The target is a RapZ C-terminal domain-containing protein from Streptomycetaceae.

Target sequence: MHPIRLISFGYLHLKGGPPPTADRVEDVRDRLRDPAAARDILDLDGLDPRVQRIVLNTPGARELIDNLADYAGLPAGPRRIAIGCAGGRHRASGLTEILARELRDRGHQVEVEHLHVHLPRVLKNSDR

Starting nanobody binder, numbered sequentially along the chain: QVQLQESGGGLVQAGGSLRLSCAASGSDISRKDVGWYRQAPGKQRELVAAITGVGSTSYANSVKGRFTISRDNAANTVYLQMNSLKPEDTAVYYCNVTEWKGLDISGEYWGQGTQVTVSS

Co-folded model of the target and the binder:
């Protein structure tokens, strides 16, 4: 039994390059509201339970997690899932940790890699 | 119920080191999210370091490179190694454990805190 590999990343850190190699790439930039707009969590990242709770309260986030976890459990399901948001610090890292916990609760072995969560923010006026 | 006991605080000269411990009883915290927070007089409590149930770590910018969070599952204990301490690190340090049931937080537990005082 091979572990399910989960990867978080920020599209702004790719500098126009391709997303990480994965069987499934989930782009949440335009589908989930950016919680960092609330400034109270600007200096936090998605490893903090407060950020994870805020992300989970975003419309569609819980359903996305349930669907990805169901998909990963299928015989033909992905072995590598990459989740990307604009900066990789809040939504992507938070959802990745949440999905990792859900998959482990379902009995899967899970490995997590956060590519960009520790990097300085990349500021861009056109994303939203 | 999870009970948390912090220890390892004290008075230390600037540049010194301390290791804080957060020992848990009443539940296994090996797969739970654990954070170290600190609060100086007159300031809001702030996150210092976190380690998730899957082992991912993060740090506040003010402590990166100086502090290290780690977990010893056999001892049911989380540590904060604090090196190169500065007077501005003076605070009460608290351990926090967050439990999840599915996608909902089912419990949140705090220790009593341990005082860290860094003299110049």
């Amino acid at each position: 039994m091979h572990p399910i590999r989960l990867i978080s990343f920020g599209y702004l850190h790719l500098k126009g390059g391709p997303p990480p190699t994965a069987d499934r790439v989930e782009d949440v930039r335009d589908r989930l509201r950016d919680p960092a707009a609330a400034r109270d969590i600007l200096d936090l990242d998605g490893l903090d339970p407060r950020v994870q709770r805020i992300v989970l309260n975003t419309p569609g986030a819980r359903e996305l997690i349930d669907n990805l976890a169901d998909y990963a459990g299928l015989p033909a399901g992905p072995r590598r899932i990459a989740i990307g948001c604009a900066g990789g610090r809040h939504r992507a890292s938070g959802l990745t940790e949440i999905l990792a916990r859900e998959l482990r609760d379902r009995g899967h072995q899970v490995e997590v890699e956060h590519l960009h969560v520790h990097l300085p923010r990349v500021l861009k006026n056109s994303d939203r | 119920q999870v009970q948390l006991q912090e220890s390892g605080g004290g008075l230390v000269q600037a540049g010194g080191s301390l290791r804080l411990s957060c020992a848990a009883s009443g539940s296994d915290i090996s797969r739970k999210d654990v954070g170290w927070y600190r609060q100086a007089p007159g300031k809001q409590r702030e996150l210092v370091a976190a380690i998730t149930g899957v082992g991912s770590t993060s740090y506040a910018n003010s402590v990166k490179g100086r502090f290290t969070i780690s977990r010893d599952n056999a001892a049911n204990t989380v540590y904060l190694q604090m090196n190169s301490l500065k007077p501005e690190d003076t605070a009460v340090y608290y351990c926090n454990v967050t439990e999840w049931k599915g996608l909902d937080i089912s419990g949140e537990y705090w220790g009593q805190g341990t005082q860290v005082t860094v003299s110049s």

All structures and binding effects described here are predicted by computation, and none has been measured.

Problem: Each step mutates the reference, the best design so far, which is initially the starting nanobody. What does Ser56Arg in CDR2 do?

Solution: The modelled interface deteriorates sharply, and the mutation is dropped. Ser56 lies against the target's Leu47 and hydrogen-bonds to its Glu97 and His114. With arginine, no reliable binding pose emerges. The site may be too tight for a long side chain, even with an opposite charge nearby.

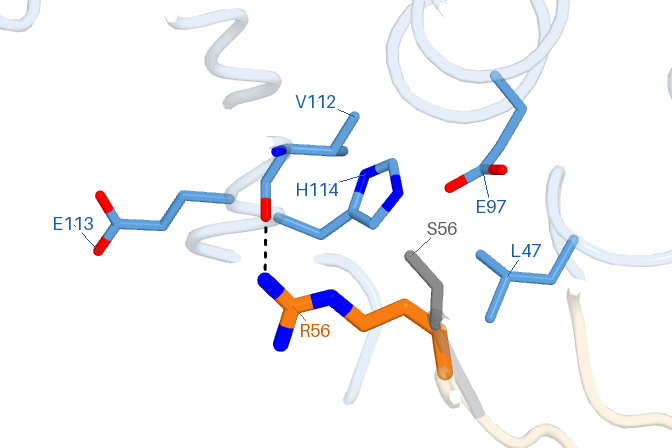
Ser56Arg beside target Leu47, Glu97 and His114, with the old side chain gray, the new one orange and target residues blue. The close-ups each come from a single predicted structure, whose polar contacts are dashed; some don't hold up in repeat predictions, and the text doesn't count them.

Problem: How does Thr98Tyr, in CDR3, compare with the reference?

Solution: It scores above the reference and replaces it. Like threonine, the tyrosine rests on target Pro49, which binder Ile105 now also touches. Aromatic rings stack well against proline, which may outweigh two losses: the contact of binder framework Leu47 with target Asp48, and the backbone hydrogen bond from binder Leu103 to target Arg62.

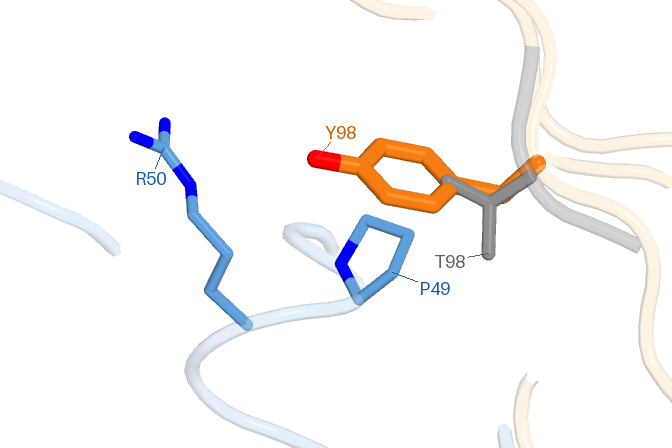
Thr98Tyr beside target Pro49 and Arg50.

Problem: What follows from pairing Arg31Glu in CDR1 with Leu103Val in CDR3?

Solution: The pair is strongly disfavored by the calculation and is discarded. Binder Arg31 touches target Arg104 despite their like charges, while Leu103 covers the target's Leu56, Arg62 and Ile65. Reversing the charge looks helpful, but the mutant cannot be placed with confidence. Valine may be too short for its patch, although neither mutation is tested alone.

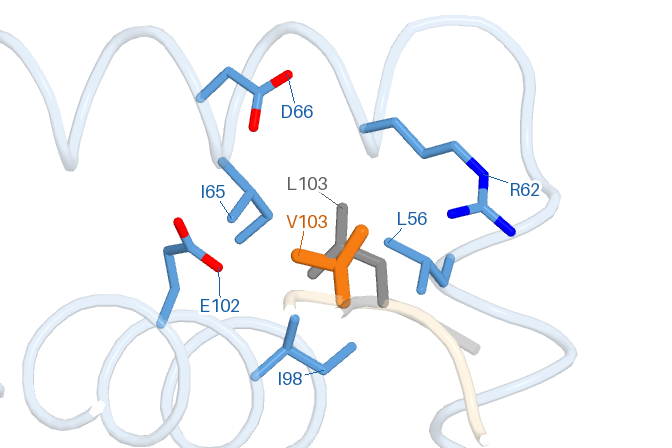
Leu103Val near target Leu56, Arg62 and Ile65.

Problem: This step combines Gly53Glu in CDR2 with Trp100Asn and Leu103Tyr in CDR3. How does it fare?

Solution: Predicted affinity decreases steeply, so the reference stands. There, the Gly53 backbone hydrogen-bonds to target Arg104, and Trp100 spans the target's Pro49, Gln52, Leu56 and Arg101, beside the patch under Leu103. The mutant has no dependable pose. Crowding at the glycine position and loss of the broad tryptophan ring are both plausible causes.

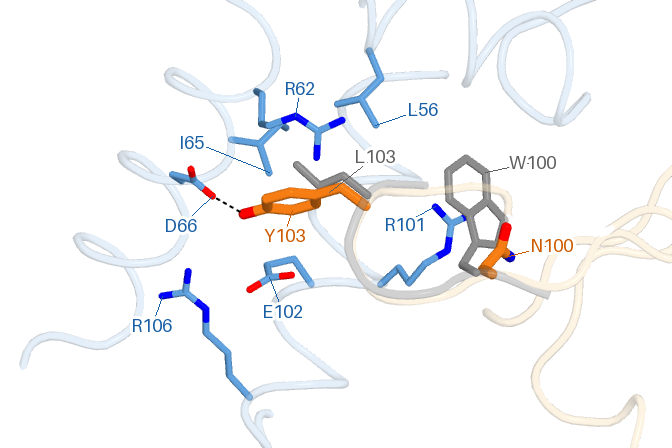
Leu103Tyr and Trp100Asn among target Leu56, Arg62, Asp66 and Arg101.

Problem: What happens with two new tryptophans, Val54Trp in CDR2 and Ile105Trp in CDR3?

Solution: The design scores far below the reference and is set aside. Val54 sits against the target's Arg104 and Val112, and Ile105 against its Pro49 and Arg53. Tryptophan may be too bulky at either site, but without a trustworthy model of the mutant complex, the cause stays open.

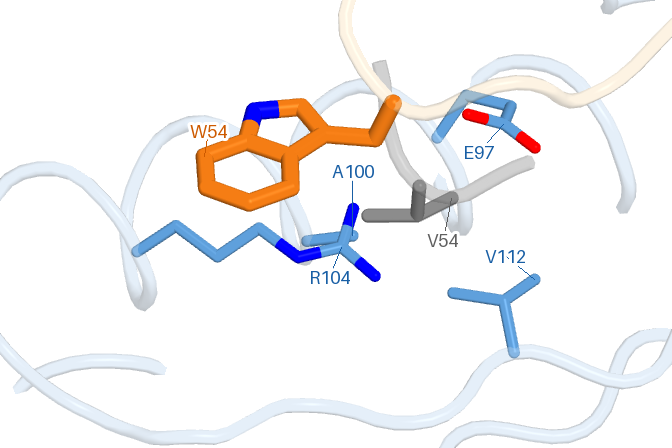
Val54Trp near target Ala100, Arg104 and Val112.

Problem: How do three amides perform, Val54Gln and Thr57Gln in CDR2 with Tyr98Asn in CDR3?

Solution: They are predicted to destabilize the complex greatly, and none is kept. No convincing pose is found. Polar groups replace the side chains that cover target Val112 and Pro49, probably a poor match for those nonpolar surfaces. Thr57 bonds to target His118 through its backbone, so the role of its side chain is harder to judge.

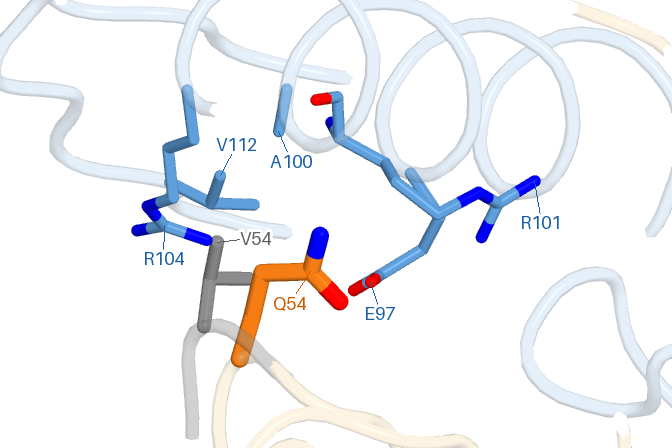
Val54Gln near target Glu97, Arg104 and Val112.

Problem: What is the effect of the aromatic mutations Ser56Tyr and Thr57Tyr in CDR2, plus Tyr98Trp in CDR3?

Solution: The modelled interface deteriorates severely, leaving the reference unchanged. Tyr56 touches target Leu47 and His114 and bonds to the latter's backbone, but loses the hydrogen bond to Glu97. Tyr57 only grazes target His118, giving up the backbone bond, and binder Ser58 loses its bond to target Asp45. Trp98 keeps target Pro49 and adds Arg50, while Val54 gains target Ala100. The added packing apparently cannot make up for disturbing CDR2.

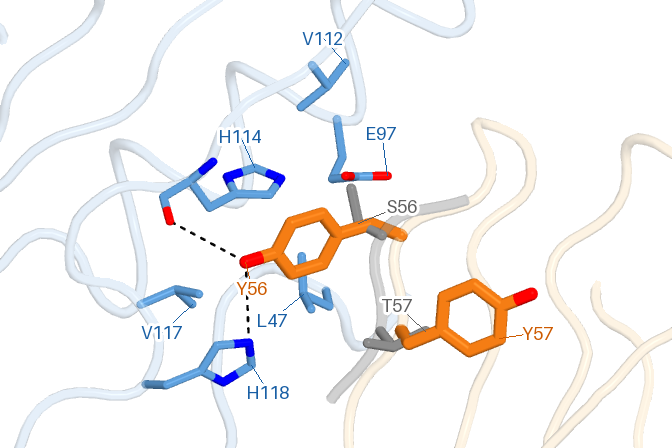
Ser56Tyr and Thr57Tyr beside target Leu47, Glu97, His114 and His118.

Problem: Within CDR3, does Tyr98Asp with Leu103Tyr help or hurt?

Solution: The calculation heavily disfavors this step, and it is not retained. The binder's placement becomes uncertain. Aspartate puts a charge where a ring covered target Pro49, which is likely costly. The effect of replacing Leu103 over target Leu56, Arg62 and Ile65 cannot be separated from that.

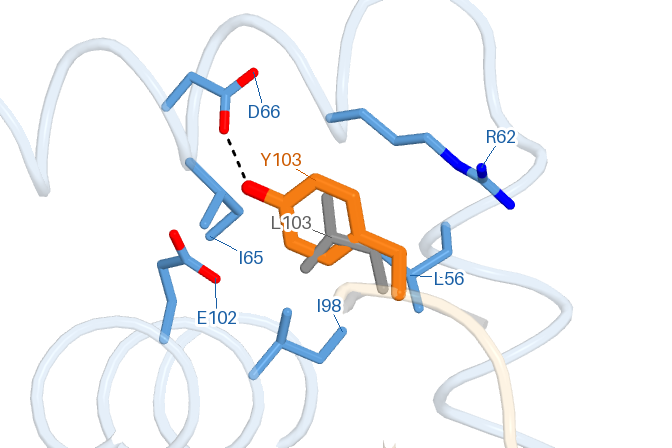
Leu103Tyr near target Leu56, Ile65 and Asp66.

Problem: Where does a design carrying the CDR3 mutations Trp100Gln and Ile105Trp rank?

Solution: It scores far below the reference, which stays. No reliable pose remains to inspect. Glutamine probably cannot match the reach of Trp100 across target Pro49, Gln52, Leu56 and Arg101, and a tryptophan at binder position 105 may crowd target Arg53. Either could account for the result.

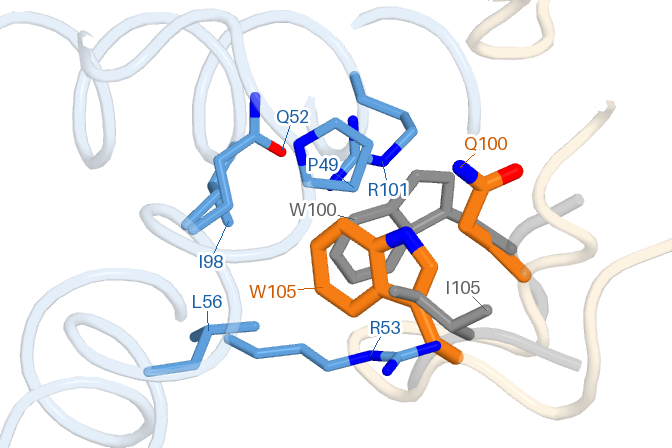
Trp100Gln and Ile105Trp among target Pro49, Gln52, Arg53, Leu56 and Arg101.

Problem: What results from Asp33Tyr in CDR1 together with Asp104Glu in CDR3?

Solution: Predicted affinity increases, and this design becomes the reference. Tyr33 gives up the aspartate's salt bridge to target Arg101, but keeps target Pro49 and adds Leu47, which binder Ser58 stops touching. Glu104 preserves the salt bridge to target Arg62. Covering nonpolar surface with a ring may be worth more than the lost ion pair, though the longer acid could also contribute.

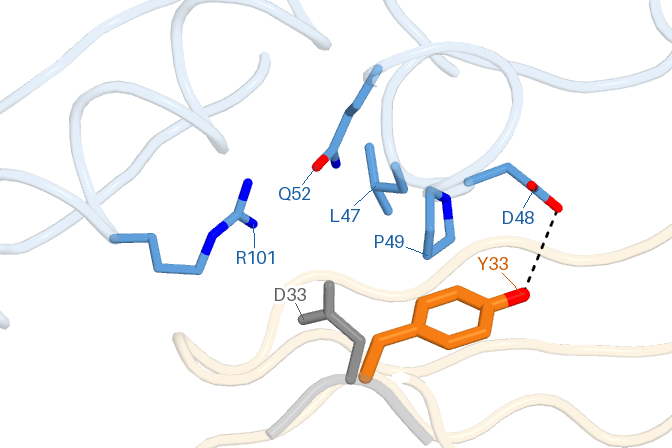
Asp33Tyr beside target Leu47, Pro49 and Arg101.

Problem: How does CDR2 respond to Ser56Ile alone?

Solution: The mutation is predicted to destabilize the complex severely and is rejected. Ile56 touches target His114 but lacks serine's hydrogen bonds and its contact with target Leu47. Binder Thr52, Ser58 and Lys64 also lose their respective bonds to target Glu97, Asp45 and the His118 backbone. Although Tyr33 gains target Asp48, the branched side chain seems to unsettle its whole neighborhood.

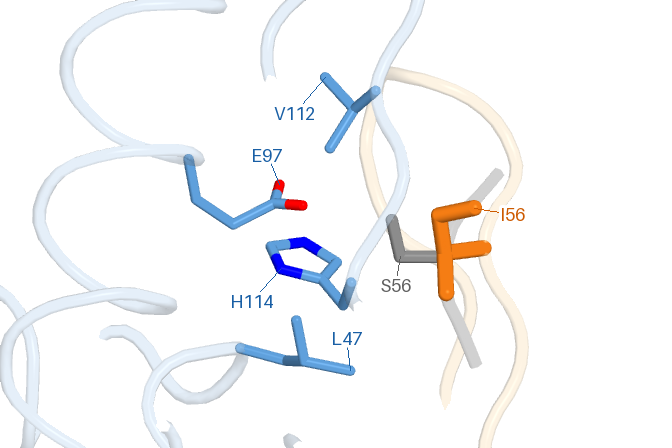
Ser56Ile near target Leu47, Glu97 and His114.

Problem: This step joins Ser58Asn in CDR2 to Trp100Glu and Glu104Tyr in CDR3. What is the outcome?

Solution: It scores below the reference and goes no further. Asn58 keeps the bond to target Asp45 and reaches His118. Glu100 retains target Pro49 and forms a salt bridge with Arg101, but leaves Gln52 and Leu56. Tyr104 loses the bridge to target Arg62 and finds no lasting partner. Among other shifts, binder Arg31 trades target Arg104 for a bridge to Asp105. The new ion pairs apparently do not repay the losses.

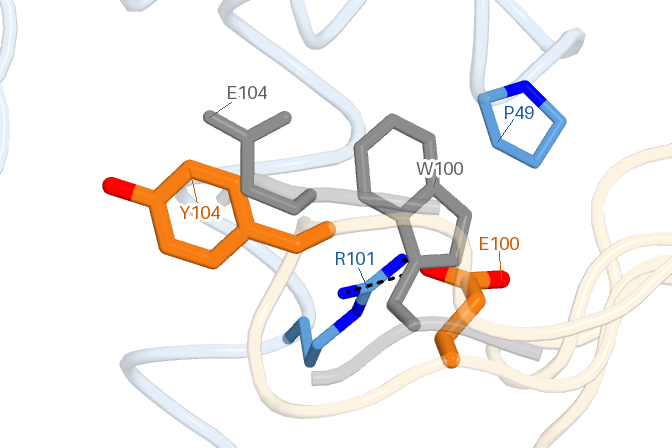
Trp100Glu and Glu104Tyr with target Pro49 and Arg101, the old binder overlaid on the new pose.

Problem: What does Leu103Arg in CDR3 do by itself?

Solution: Predicted affinity decreases, so leucine stays. The arginine keeps target Leu56 and forms salt bridges with Asp66 and Glu102, but loses Arg62 and approaches the like charge of Arg106. Binder Trp100 also slips off target Leu56. Repulsion and lost packing may outweigh the bridges.

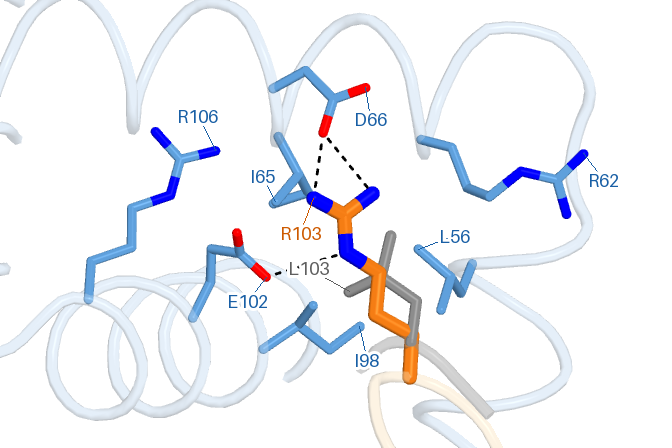
Leu103Arg among target Leu56, Asp66, Glu102 and Arg106.

Problem: How does Ser56Val in CDR2 compare with the reference?

Solution: Valine is strongly disfavored by the calculation, and serine remains. Like isoleucine, it touches only target His114, and the same hydrogen bonds vanish at binder positions 52, 56, 58 and 64. Arginine, isoleucine and valine all fare badly as single mutations, as does tyrosine in combination. All are larger than serine, which suggests limited room.

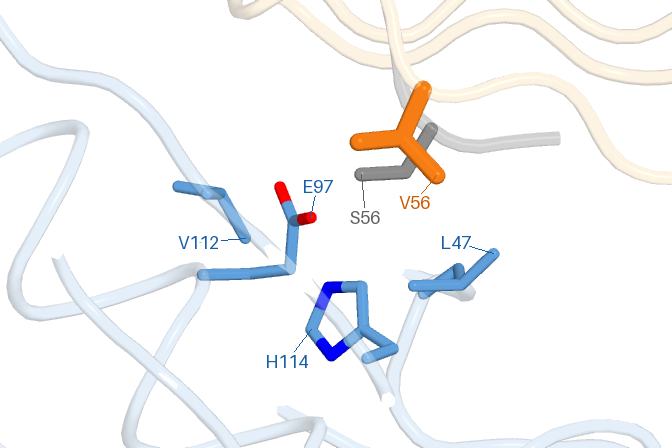
Ser56Val near target Leu47, Glu97 and His114.

Problem: What comes of combining Ile29Val in CDR1, Val54Phe in CDR2 and Leu103Tyr in CDR3?

Solution: The modelled interface improves, and all three mutations are kept. Phe54 holds the valine's contacts with target Arg104 and Val112 and extends to Ala100, Arg101 and Val110. Tyr103 keeps target Leu56 and Arg62, adds Ile65, Asp66, Ile98 and Glu102, and hydrogen-bonds to Asp66. Binder position 29 makes no persistent contact before or after.

Elsewhere, Tyr33 gains target Asp48, while Thr52 and Ser56 lose their hydrogen bonds to target Glu97, and Ser56 also loses its bond to His114. The two rings probably compensate, though neither is isolated. The earlier setbacks involving Leu103Tyr may therefore stem from its companion mutations.

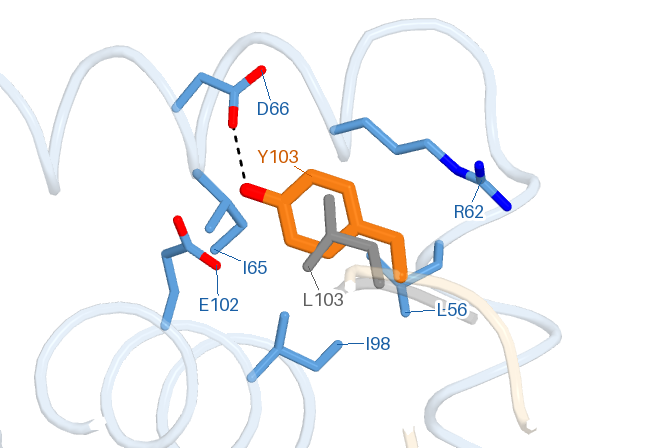
Leu103Tyr among target Leu56, Arg62, Ile65, Asp66, Ile98 and Glu102.

This design is the best overall. It carries Ile29Val, Asp33Tyr, Val54Phe, Thr98Tyr, Leu103Tyr and Asp104Glu, scores far above the starting nanobody, and has a confidently predicted interface.

Final sequence: QVQLQESGGGLVQAGGSLRLSCAASGSDVSRKYVGWYRQAPGKQRELVAAITGFGSTSYANSVKGRFTISRDNAANTVYLQMNSLKPEDTAVYYCNVYEWKGYEISGEYWGQGTQVTVSS

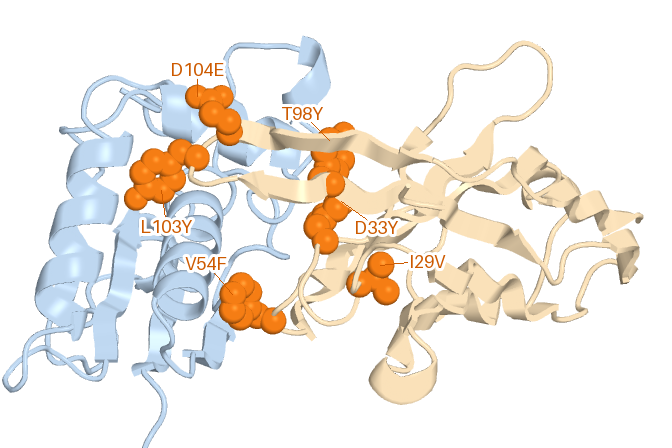
The whole final complex, with the target pale blue, the binder pale orange and side chains that differ from the start as orange spheres.

Against this target, the predictions favor aromatic side chains spread over nonpolar patches. Binder Tyr33, Tyr98 and Trp100 surround target Pro49, Phe54 lies by target Ala100 and Val112, and Tyr103 covers target Leu56 and Ile65 while bonding to Asp66. Of the new rings, only Tyr98 is supported by a single mutation. The favored design also has an acid at binder position 104 facing target Arg62, Gly53 bonding through its backbone to target Arg104, and Ser58 bonding to target Asp45.

The calculations argue most clearly against enlarging binder Ser56, whose small size seems to matter more than its hydrogen bonds, and they also disfavor arginine at 103. With less certainty, because the evidence comes from combined mutations, they advise against acids or amides at binder positions 98 and 100, and against tryptophan at 54 or 105.